Side-chain preferences of a nanobody modelled against ribosomal protein eL22-like

A tryptophan in a loop is the most distinctive residue of the site considered here, on ribosomal protein eL22-like from jawed vertebrates (Gnathostomata). The site also includes aliphatic loop residues, a strand tyrosine and acidic residues on helices. The binder is a nanobody of 115 residues. Every structure and outcome described is computed, and none rests on a binding measurement.

Target sequence: MAPKKDKKPKKSTWKFNLDLTHAVEDGIFDSGNFEQFLREKVKVNGKTGNLGNVVHIERFKNKIIVVSEKQFSKRYLKYLTKKYLKKNNLRDWLRVVASDKETYELRYFQISQDEDESESED

Starting nanobody: QLQLVESGGGLVQAGGSMRLSCAASRNTRRYVVGWHRQAPGKQRELVAKILGGFPNYADSVKGRFTISRDNTKNTVYLQMNSLKVEDTAVYYCAARRPGKSDYYWGQGTQVTVSS

Predicted structure:
Amino acid sequence: MAPKKDKKPKKSTWKFNLDLTHAVEDGIFDSGNFEQFLREKVKVNGKTGNLGNVVHIERFKNKIIVVSEKQFSKRYLKYLTKKYLKKNNLRDWLRVVASDKETYELRYFQISQDEDESESED
Amino acid sequence: QLQLVESGGGLVQAGGSMRLSCAASRNTRRYVVGWHRQAPGKQRELVAKILGGFPNYADSVKGRFTISRDNTKNTVYLQMNSLKVEDTAVYYCAARRPGKSDYYWGQGTQVTVSS
């Protein structure tokens, strides 16, 4: 029996992005430090420091790209990102917001935006 | 309308110190507030900025200049130490919302460093 031509409908790779652009450009977020944090904290088979060839994390411009060959949820990336924000005292400034199906971004927490309603005026 | 007024500029000898002040018409704790400078014949350049207690500096002033904020006075300061003739410029206070590129500018204050 000849091998069947492979038409695979099932997803076997999970890819997510985290856009850090504004926070890095404003000088309150260190994307290199965050990349290293992710490498150390992402668990594979219940263990940290176990990325091997299963999870690839790279930094490109001001974005983090996570590609996993095992089940990896977008919510897990959000959880780790929130943990980093807490560790670095950034919870008062930044929140993790979905910008599309595969992407989170860091947005500023808008406590004072209503204080200054005239910001849109001439 | 956010208004910014600089003060504290003047003439100082090389090696000396000077503190610039930027008084804002309202609270700027949620703004990126910075100092830019423009020497004759040169482009305006960022010197220092601060957002929420997170200062950043141009390499040319790192270790010599300190930006700080007093929210009770709506004022941002630039402490300039070990001044060099190359620091001579008009210094402008600027503010923008985080993640945005629209600036509010002050009128500028002259700093002249003599040898």

Numbering runs sequentially along each chain and follows no antibody scheme. In the starting model, Arg30 of the binder's CDR1 hydrogen-bonds to the backbone of target Asp92 and lies against Trp93 and Ser112. From CDR2, Leu51 and Phe54 together cover target Ile28, Leu90, Trp93 and Tyr108, while CDR3 meets target Asp26 and Tyr108. Each round makes replacements in the baseline, meaning the best design so far, and is judged against it. All replacements are in the binder.

1. Pro98Ile is predicted to leave the nanobody binding about as tightly as before. Both side chains rest against target Tyr108 from CDR3, so the proline ring appears dispensable. The backbone hydrogen bond from binder Gly99 to target Asp26 disappears without evident net cost. The starting design remains the baseline.

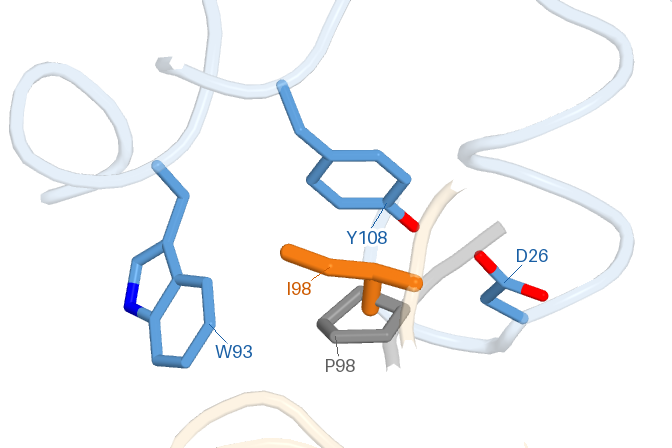
Pro98Ile with target Asp26, Trp93 and Tyr108, the old side chain in gray, the new in orange and target residues in blue. Here and below, any dashes link polar atoms that lie close in one sampled model; the discussion ignores those that don't recur across predictions.

2. Arg30Ile/Asn56Thr, set against the baseline, is computed to be far worse. The variant cannot be placed reliably on the target, so its contacts are unknown. Isoleucine cannot make the side-chain hydrogen bond that Arg30 gives to target Asp92, which may contribute, but the replacement of Asn56, a CDR2 residue resting on target Gly27, could also matter.

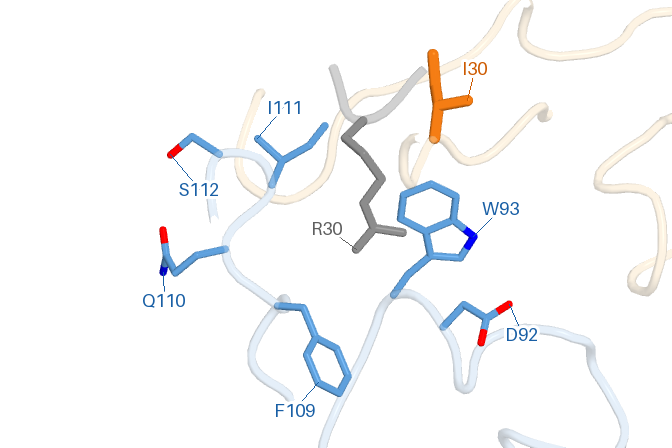
Arg30Ile with target Asp92, Trp93, Ile111 and Ser112.

3. Swapped into the baseline, Gly52Met/Gly99Leu impairs predicted binding. Beforehand, Gly52 in CDR2 grazes target Trp93 and the Gly99 backbone bonds to target Asp26; afterwards, no dependable arrangement emerges. Glycine permits close approaches and unusual backbone angles, so added bulk could disturb either loop.

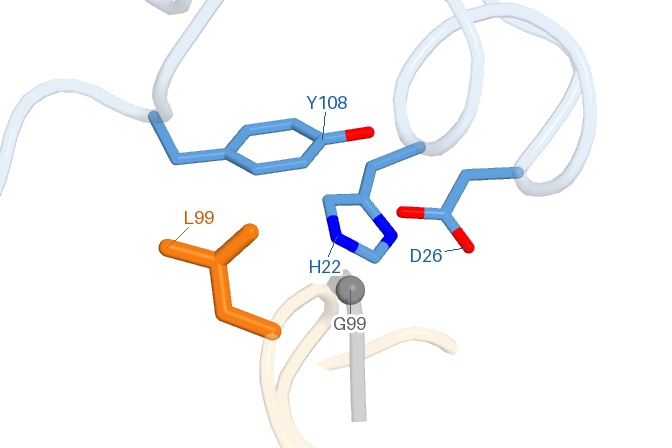
Gly99Leu, superimposed on the earlier design's pose, with target His22, Asp26 and Tyr108.

4. Pro98Tyr is expected to leave the nanobody binding much less tightly. The model gives no trustworthy position for the variant. Since isoleucine is tolerated here, a reasonable inference is that the space beside target Tyr108 admits an aliphatic group but not a long, rigid aromatic one.

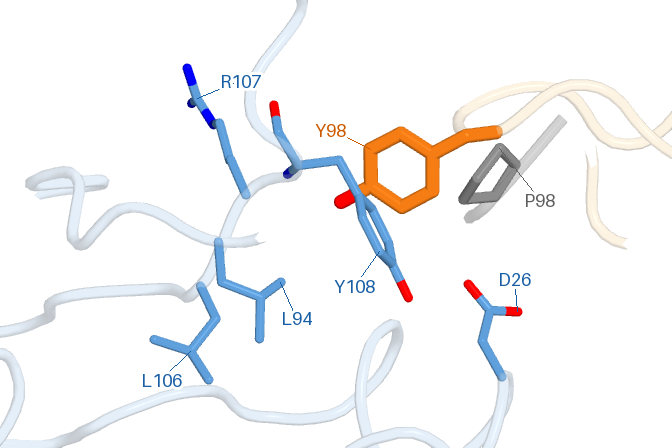
Pro98Tyr, superimposed on the earlier design's pose, with target Asp26, Leu106, Arg107 and Tyr108.

5. Arg29Ala compares favorably with the baseline in the prediction and is carried forward. Arginine and alanine at this CDR1 position both make only glancing contact with target Trp93, so the contacts do not explain the gain. Possibly a long, charged side chain is a burden where it has no firm partner.

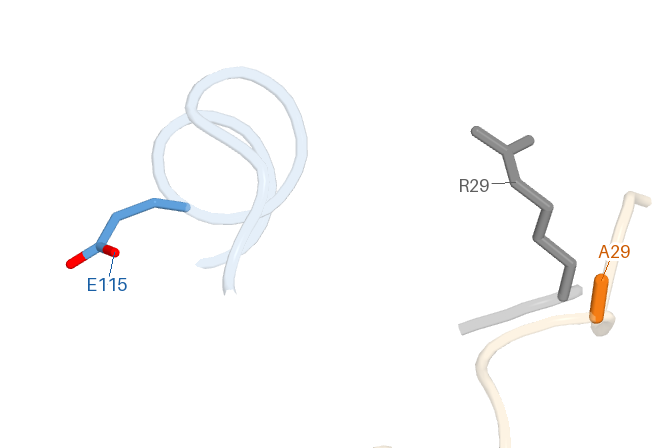
Arg29Ala with target Glu115.

6. Introduced into the baseline, Val32Tyr/Lys49Gln severely weakens modelled binding. In the starting model, both residues lie against target Asp26, and Lys49 also hydrogen-bonds to the backbone of target Glu25. The variant has no credible docked structure. Crowding by tyrosine and loss of positive charge beside an acidic stretch are both plausible causes, and this round cannot separate them.

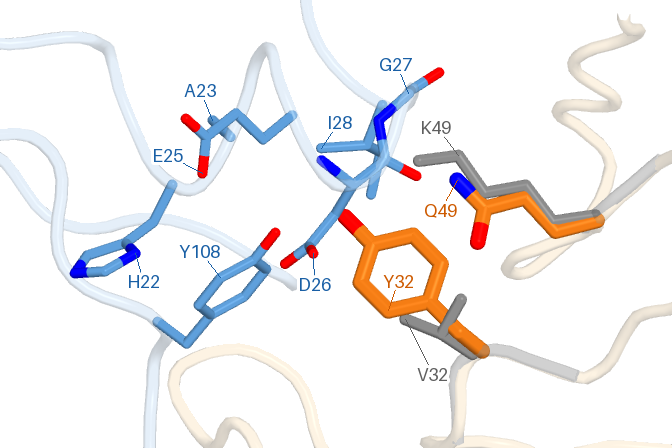
Val32Tyr/Lys49Gln, superimposed on the earlier design's pose, with target Glu25, Asp26, Gly27 and Ile28.

7. Arg30Gly is predicted to loosen the nanobody's hold. In the current baseline, the arginine lies against target Trp93, whereas glycine only brushes Trp93 and Ile111. Arginine offers an indole ring both a long aliphatic stem and a flat cationic group, and removing that surface probably accounts for the loss.

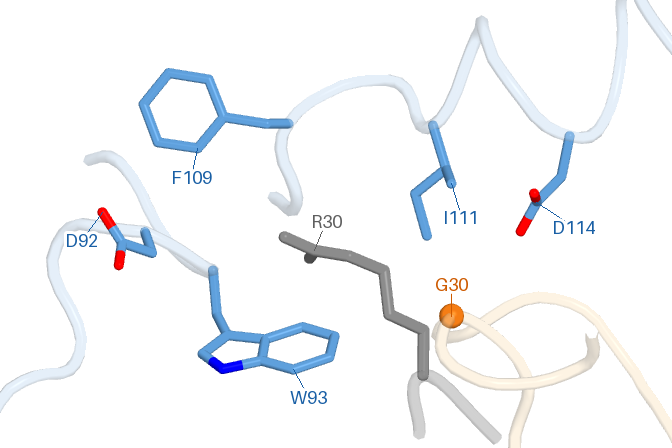
Arg30Gly with target Asp92, Trp93 and Ile111.

8. For Arg96Asn versus the baseline, the computed result is worse. The salt bridge from this CDR3 residue to target Asp26 dwindles to a marginal contact, and the nanobody shifts on the target. Asparagine is short and neutral, which suggests that the position needs reach, positive charge or both.

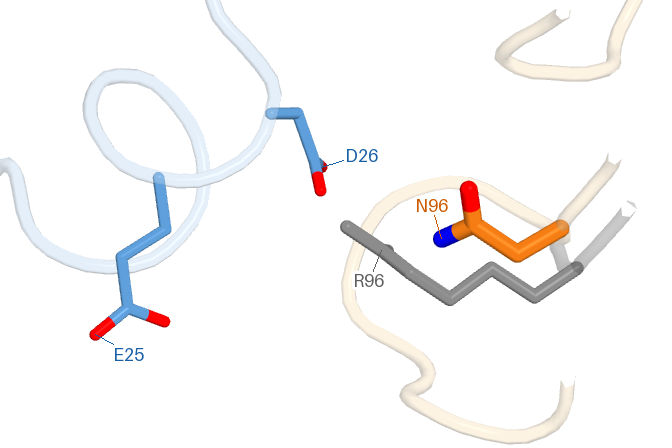
Arg96Asn with target Glu25 and Asp26.

9. Placed in the baseline, Arg96Lys/Pro98Ala strengthens predicted binding, and both replacements are kept. Lysine preserves the salt bridge to target Asp26, and alanine still sits against target Tyr108. The partners are thus unchanged and offer no clear explanation, nor can either replacement be credited alone.

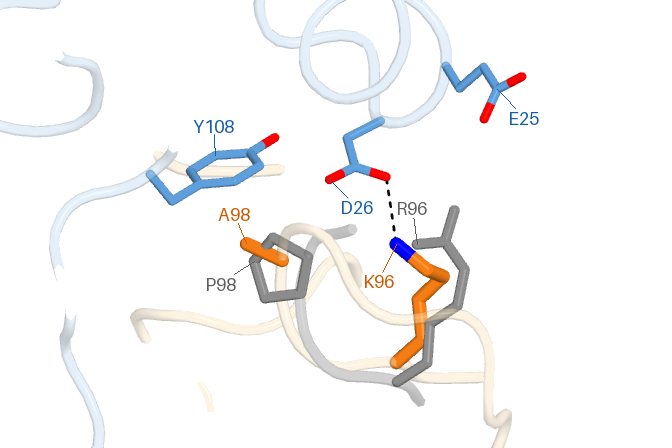
Arg96Lys/Pro98Ala with target Glu25, Asp26 and Tyr108.

10. Ala29Tyr is expected to make the nanobody bind more tightly, and it joins the baseline. Where alanine scarcely reaches target Trp93, tyrosine settles against it, and binder Phe54 now meets the same tryptophan. A broad, uncharged ring seems to cover the indole better than either alanine or the original arginine.

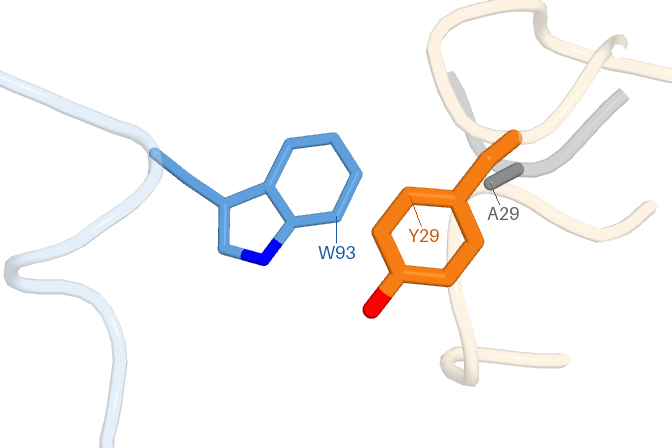
Ala29Tyr with target Trp93.

11. Leu51Phe ranks below the baseline in the prediction. Phenylalanine touches the same target residues as leucine, namely Ile28, Trp93 and Tyr108. However, binder Arg30 loses its hydrogen bond to the target's Asp92 backbone, and binder Phe54 parts from Trp93. The larger ring apparently occupies this hydrophobic patch at its neighbors' expense.

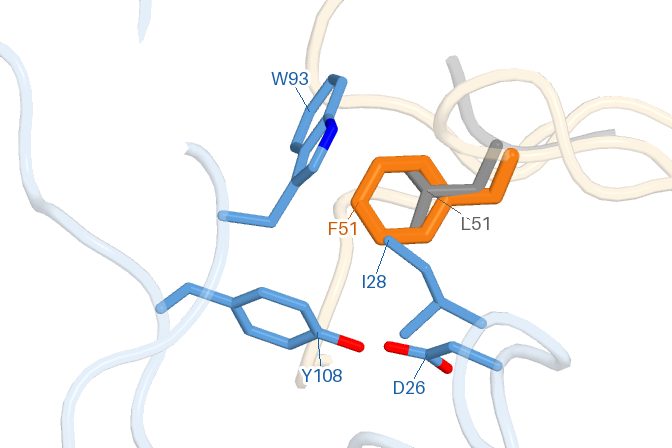
Leu51Phe with target Ile28, Trp93 and Tyr108.

12. Applied to the baseline, Lys49Asn reduces computed binding. Lysine donates a hydrogen bond to the backbone of target Glu25, while asparagine finds no lasting partner, presumably because it is too short. A new hydrogen bond from binder Asn56 to the backbone of target Gly27 does not make up the difference.

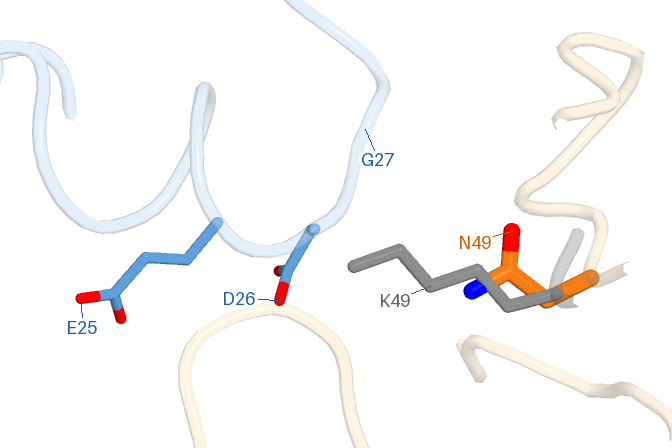
Lys49Asn with target Glu25, Asp26 and Gly27.

13. Tyr29Arg/Arg30Phe is predicted to leave binding far weaker. Both outgoing residues lean on target Trp93, and Arg30 also bonds to the Asp92 backbone; the variant's placement is too uncertain to assign contacts. Arginine has already ranked lower at position 29, and the phenylalanine side chain cannot donate a hydrogen bond, so both may contribute. An aromatic residue beside an arginine is evidently not sufficient in itself.

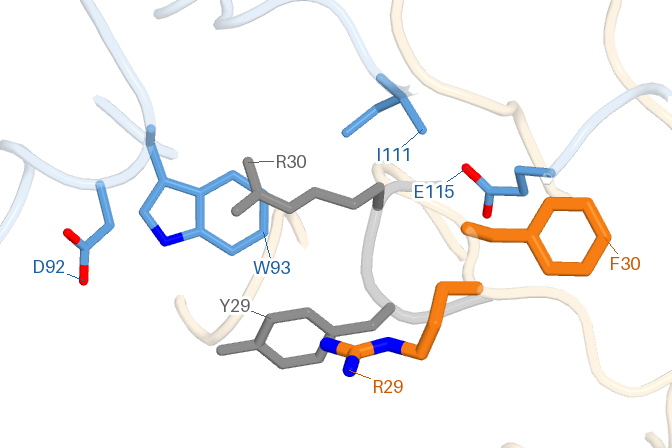
Tyr29Arg/Arg30Phe, superimposed on the earlier design's pose, with target Asp92, Trp93, Ile111 and Glu115.

14. Arg97Lys/Ala98Ser and the baseline are computed to be roughly equivalent, and the pair is not retained. Serine keeps the contact with target Tyr108, consistent with tolerance for small residues there. Lys97 skims target Asp114 and Glu117, where arginine has no stable partner, and binder Asn56 gains a hydrogen bond to the target's Gly27 backbone. These additions bring no clear net benefit.

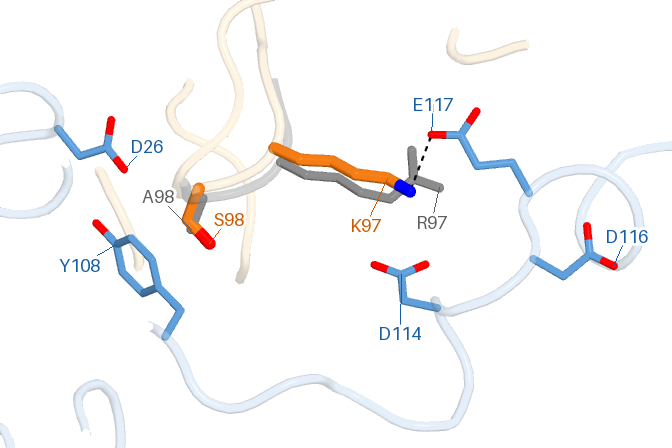
Arg97Lys/Ala98Ser with target Tyr108, Asp114 and Glu117.

15. Swapped into the baseline, Gly99Tyr greatly impairs predicted binding. The backbone hydrogen bond to target Asp26 survives, and the ring adds contact with target His22 and Tyr108, so the contacts alone do not account for the result. One possibility is that a side chain strains a CDR3 conformation that glycine adopts easily.

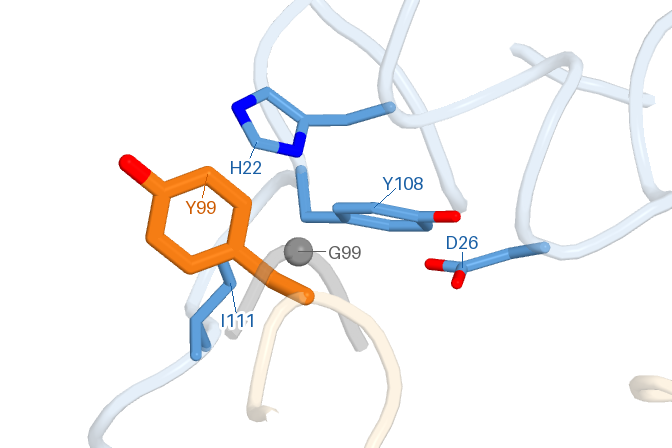
Gly99Tyr with target His22, Asp26, Tyr108 and Ile111.

16. Arg26Tyr/Lys96Val is expected to leave the nanobody less tightly bound. Neither new residue engages the target consistently. Binder Arg26 gives up only a faint contact with target Asp116, whereas Lys96 gives up its salt bridge to target Asp26. Round 8 makes the salt bridge the likelier cause, although the replacements are not tested separately.

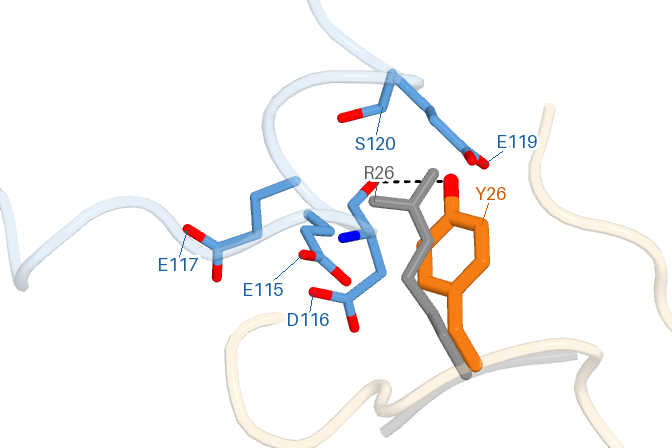
Arg26Tyr with target Glu115, Asp116 and Glu117.

17. Phe54Ile comes out about level with the baseline in the prediction and is not adopted. Phenylalanine spans target Ile28, Leu90 and Trp93, of which isoleucine retains only Ile28. The nanobody shifts, and its Asn56 hydrogen-bonds to the backbone of target Gly27, a rearrangement that may offset the smaller hydrophobic contact.

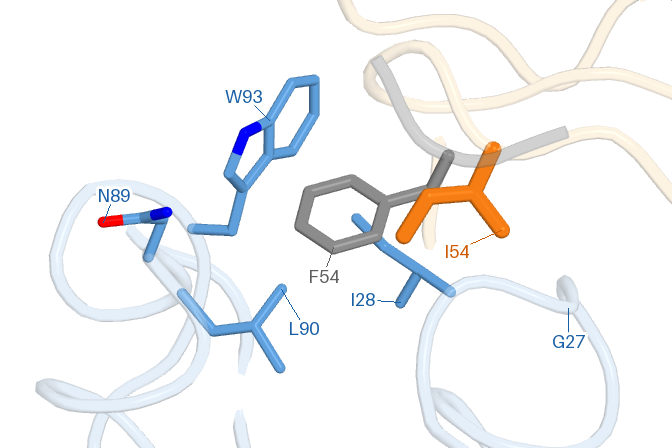
Phe54Ile with target Gly27, Ile28, Leu90 and Trp93.

18. Introduced into the baseline, Thr28Ile/Lys100Arg scarcely alters modelled binding and is not carried forward. Neither binder position holds a persistent contact before or after, which fits the outcome. Elsewhere, binder Asn56 gains the bond to the target's Gly27 backbone, while Phe54 loses touch with target Trp93.

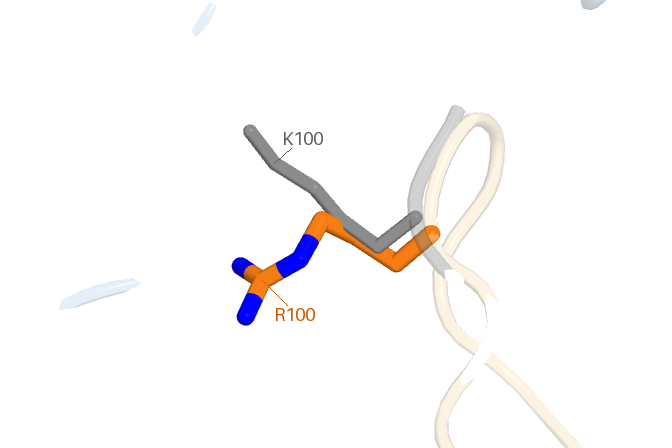
Lys100Arg, with no target residue near enough to be drawn.

19. Gly99Asp is predicted to make the nanobody bind less tightly. Aspartate keeps the backbone bond to target Asp26, lies against His22 and Tyr108, and hydrogen-bonds to His22. As in round 15, richer contacts fail to explain a poorer outcome. Repulsion from Asp26 may play a part, but a need for glycine's small size or flexibility better fits aspartate, tyrosine and the leucine-containing pair alike.

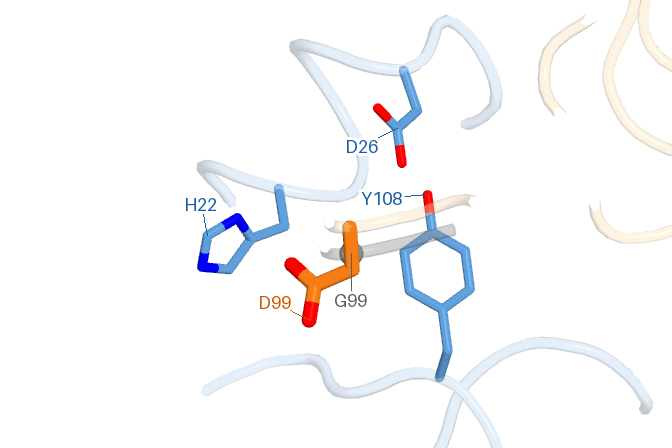
Gly99Asp with target His22, Asp26 and Tyr108.

The best design of the series is the baseline established in round 10, which differs from the start by Arg29Tyr/Arg96Lys/Pro98Ala. It ranks far above the starting nanobody in predicted binding, and its interface is modelled with confidence.

Final nanobody: QLQLVESGGGLVQAGGSMRLSCAASRNTYRYVVGWHRQAPGKQRELVAKILGGFPNYADSVKGRFTISRDNTKNTVYLQMNSLKVEDTAVYYCAAKRAGKSDYYWGQGTQVTVSS

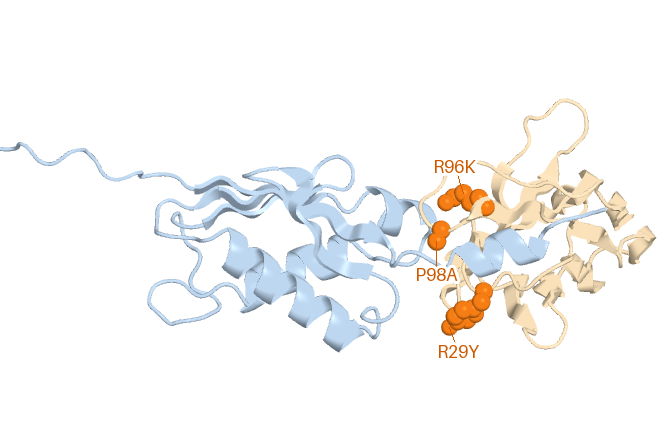
The whole final complex, with the target in pale blue, the binder in pale orange and the side chains that differ from the start as orange spheres.

The predictions favor a binder that covers target Trp93 while presenting positive charge to the target's Glu25 and Asp26. Around the tryptophan, they prefer tyrosine at binder position 29, arginine at 30, where it can also reach the Asp92 backbone, and leucine over phenylalanine at 51. Position 54 is more permissive, accepting either phenylalanine or isoleucine against target Ile28. On the acidic side, long cationic side chains are favored: lysine at 49 for the Glu25 backbone, and lysine or arginine at 96 for the salt bridge to Asp26.

Near target Tyr108, the predictions favor a small or aliphatic residue at binder position 98 and glycine at 99. They disfavor tyrosine at either position, aspartate at 99, and short neutral residues at 30, 49 or 96. Binder Val32 and Asn56 also lie in the interface, but are replaced only in pairs, so their individual requirements remain unresolved. Added contacts are not favored for their own sake, and extra bulk appears to help only where, as at position 29, the surrounding interface can accommodate it.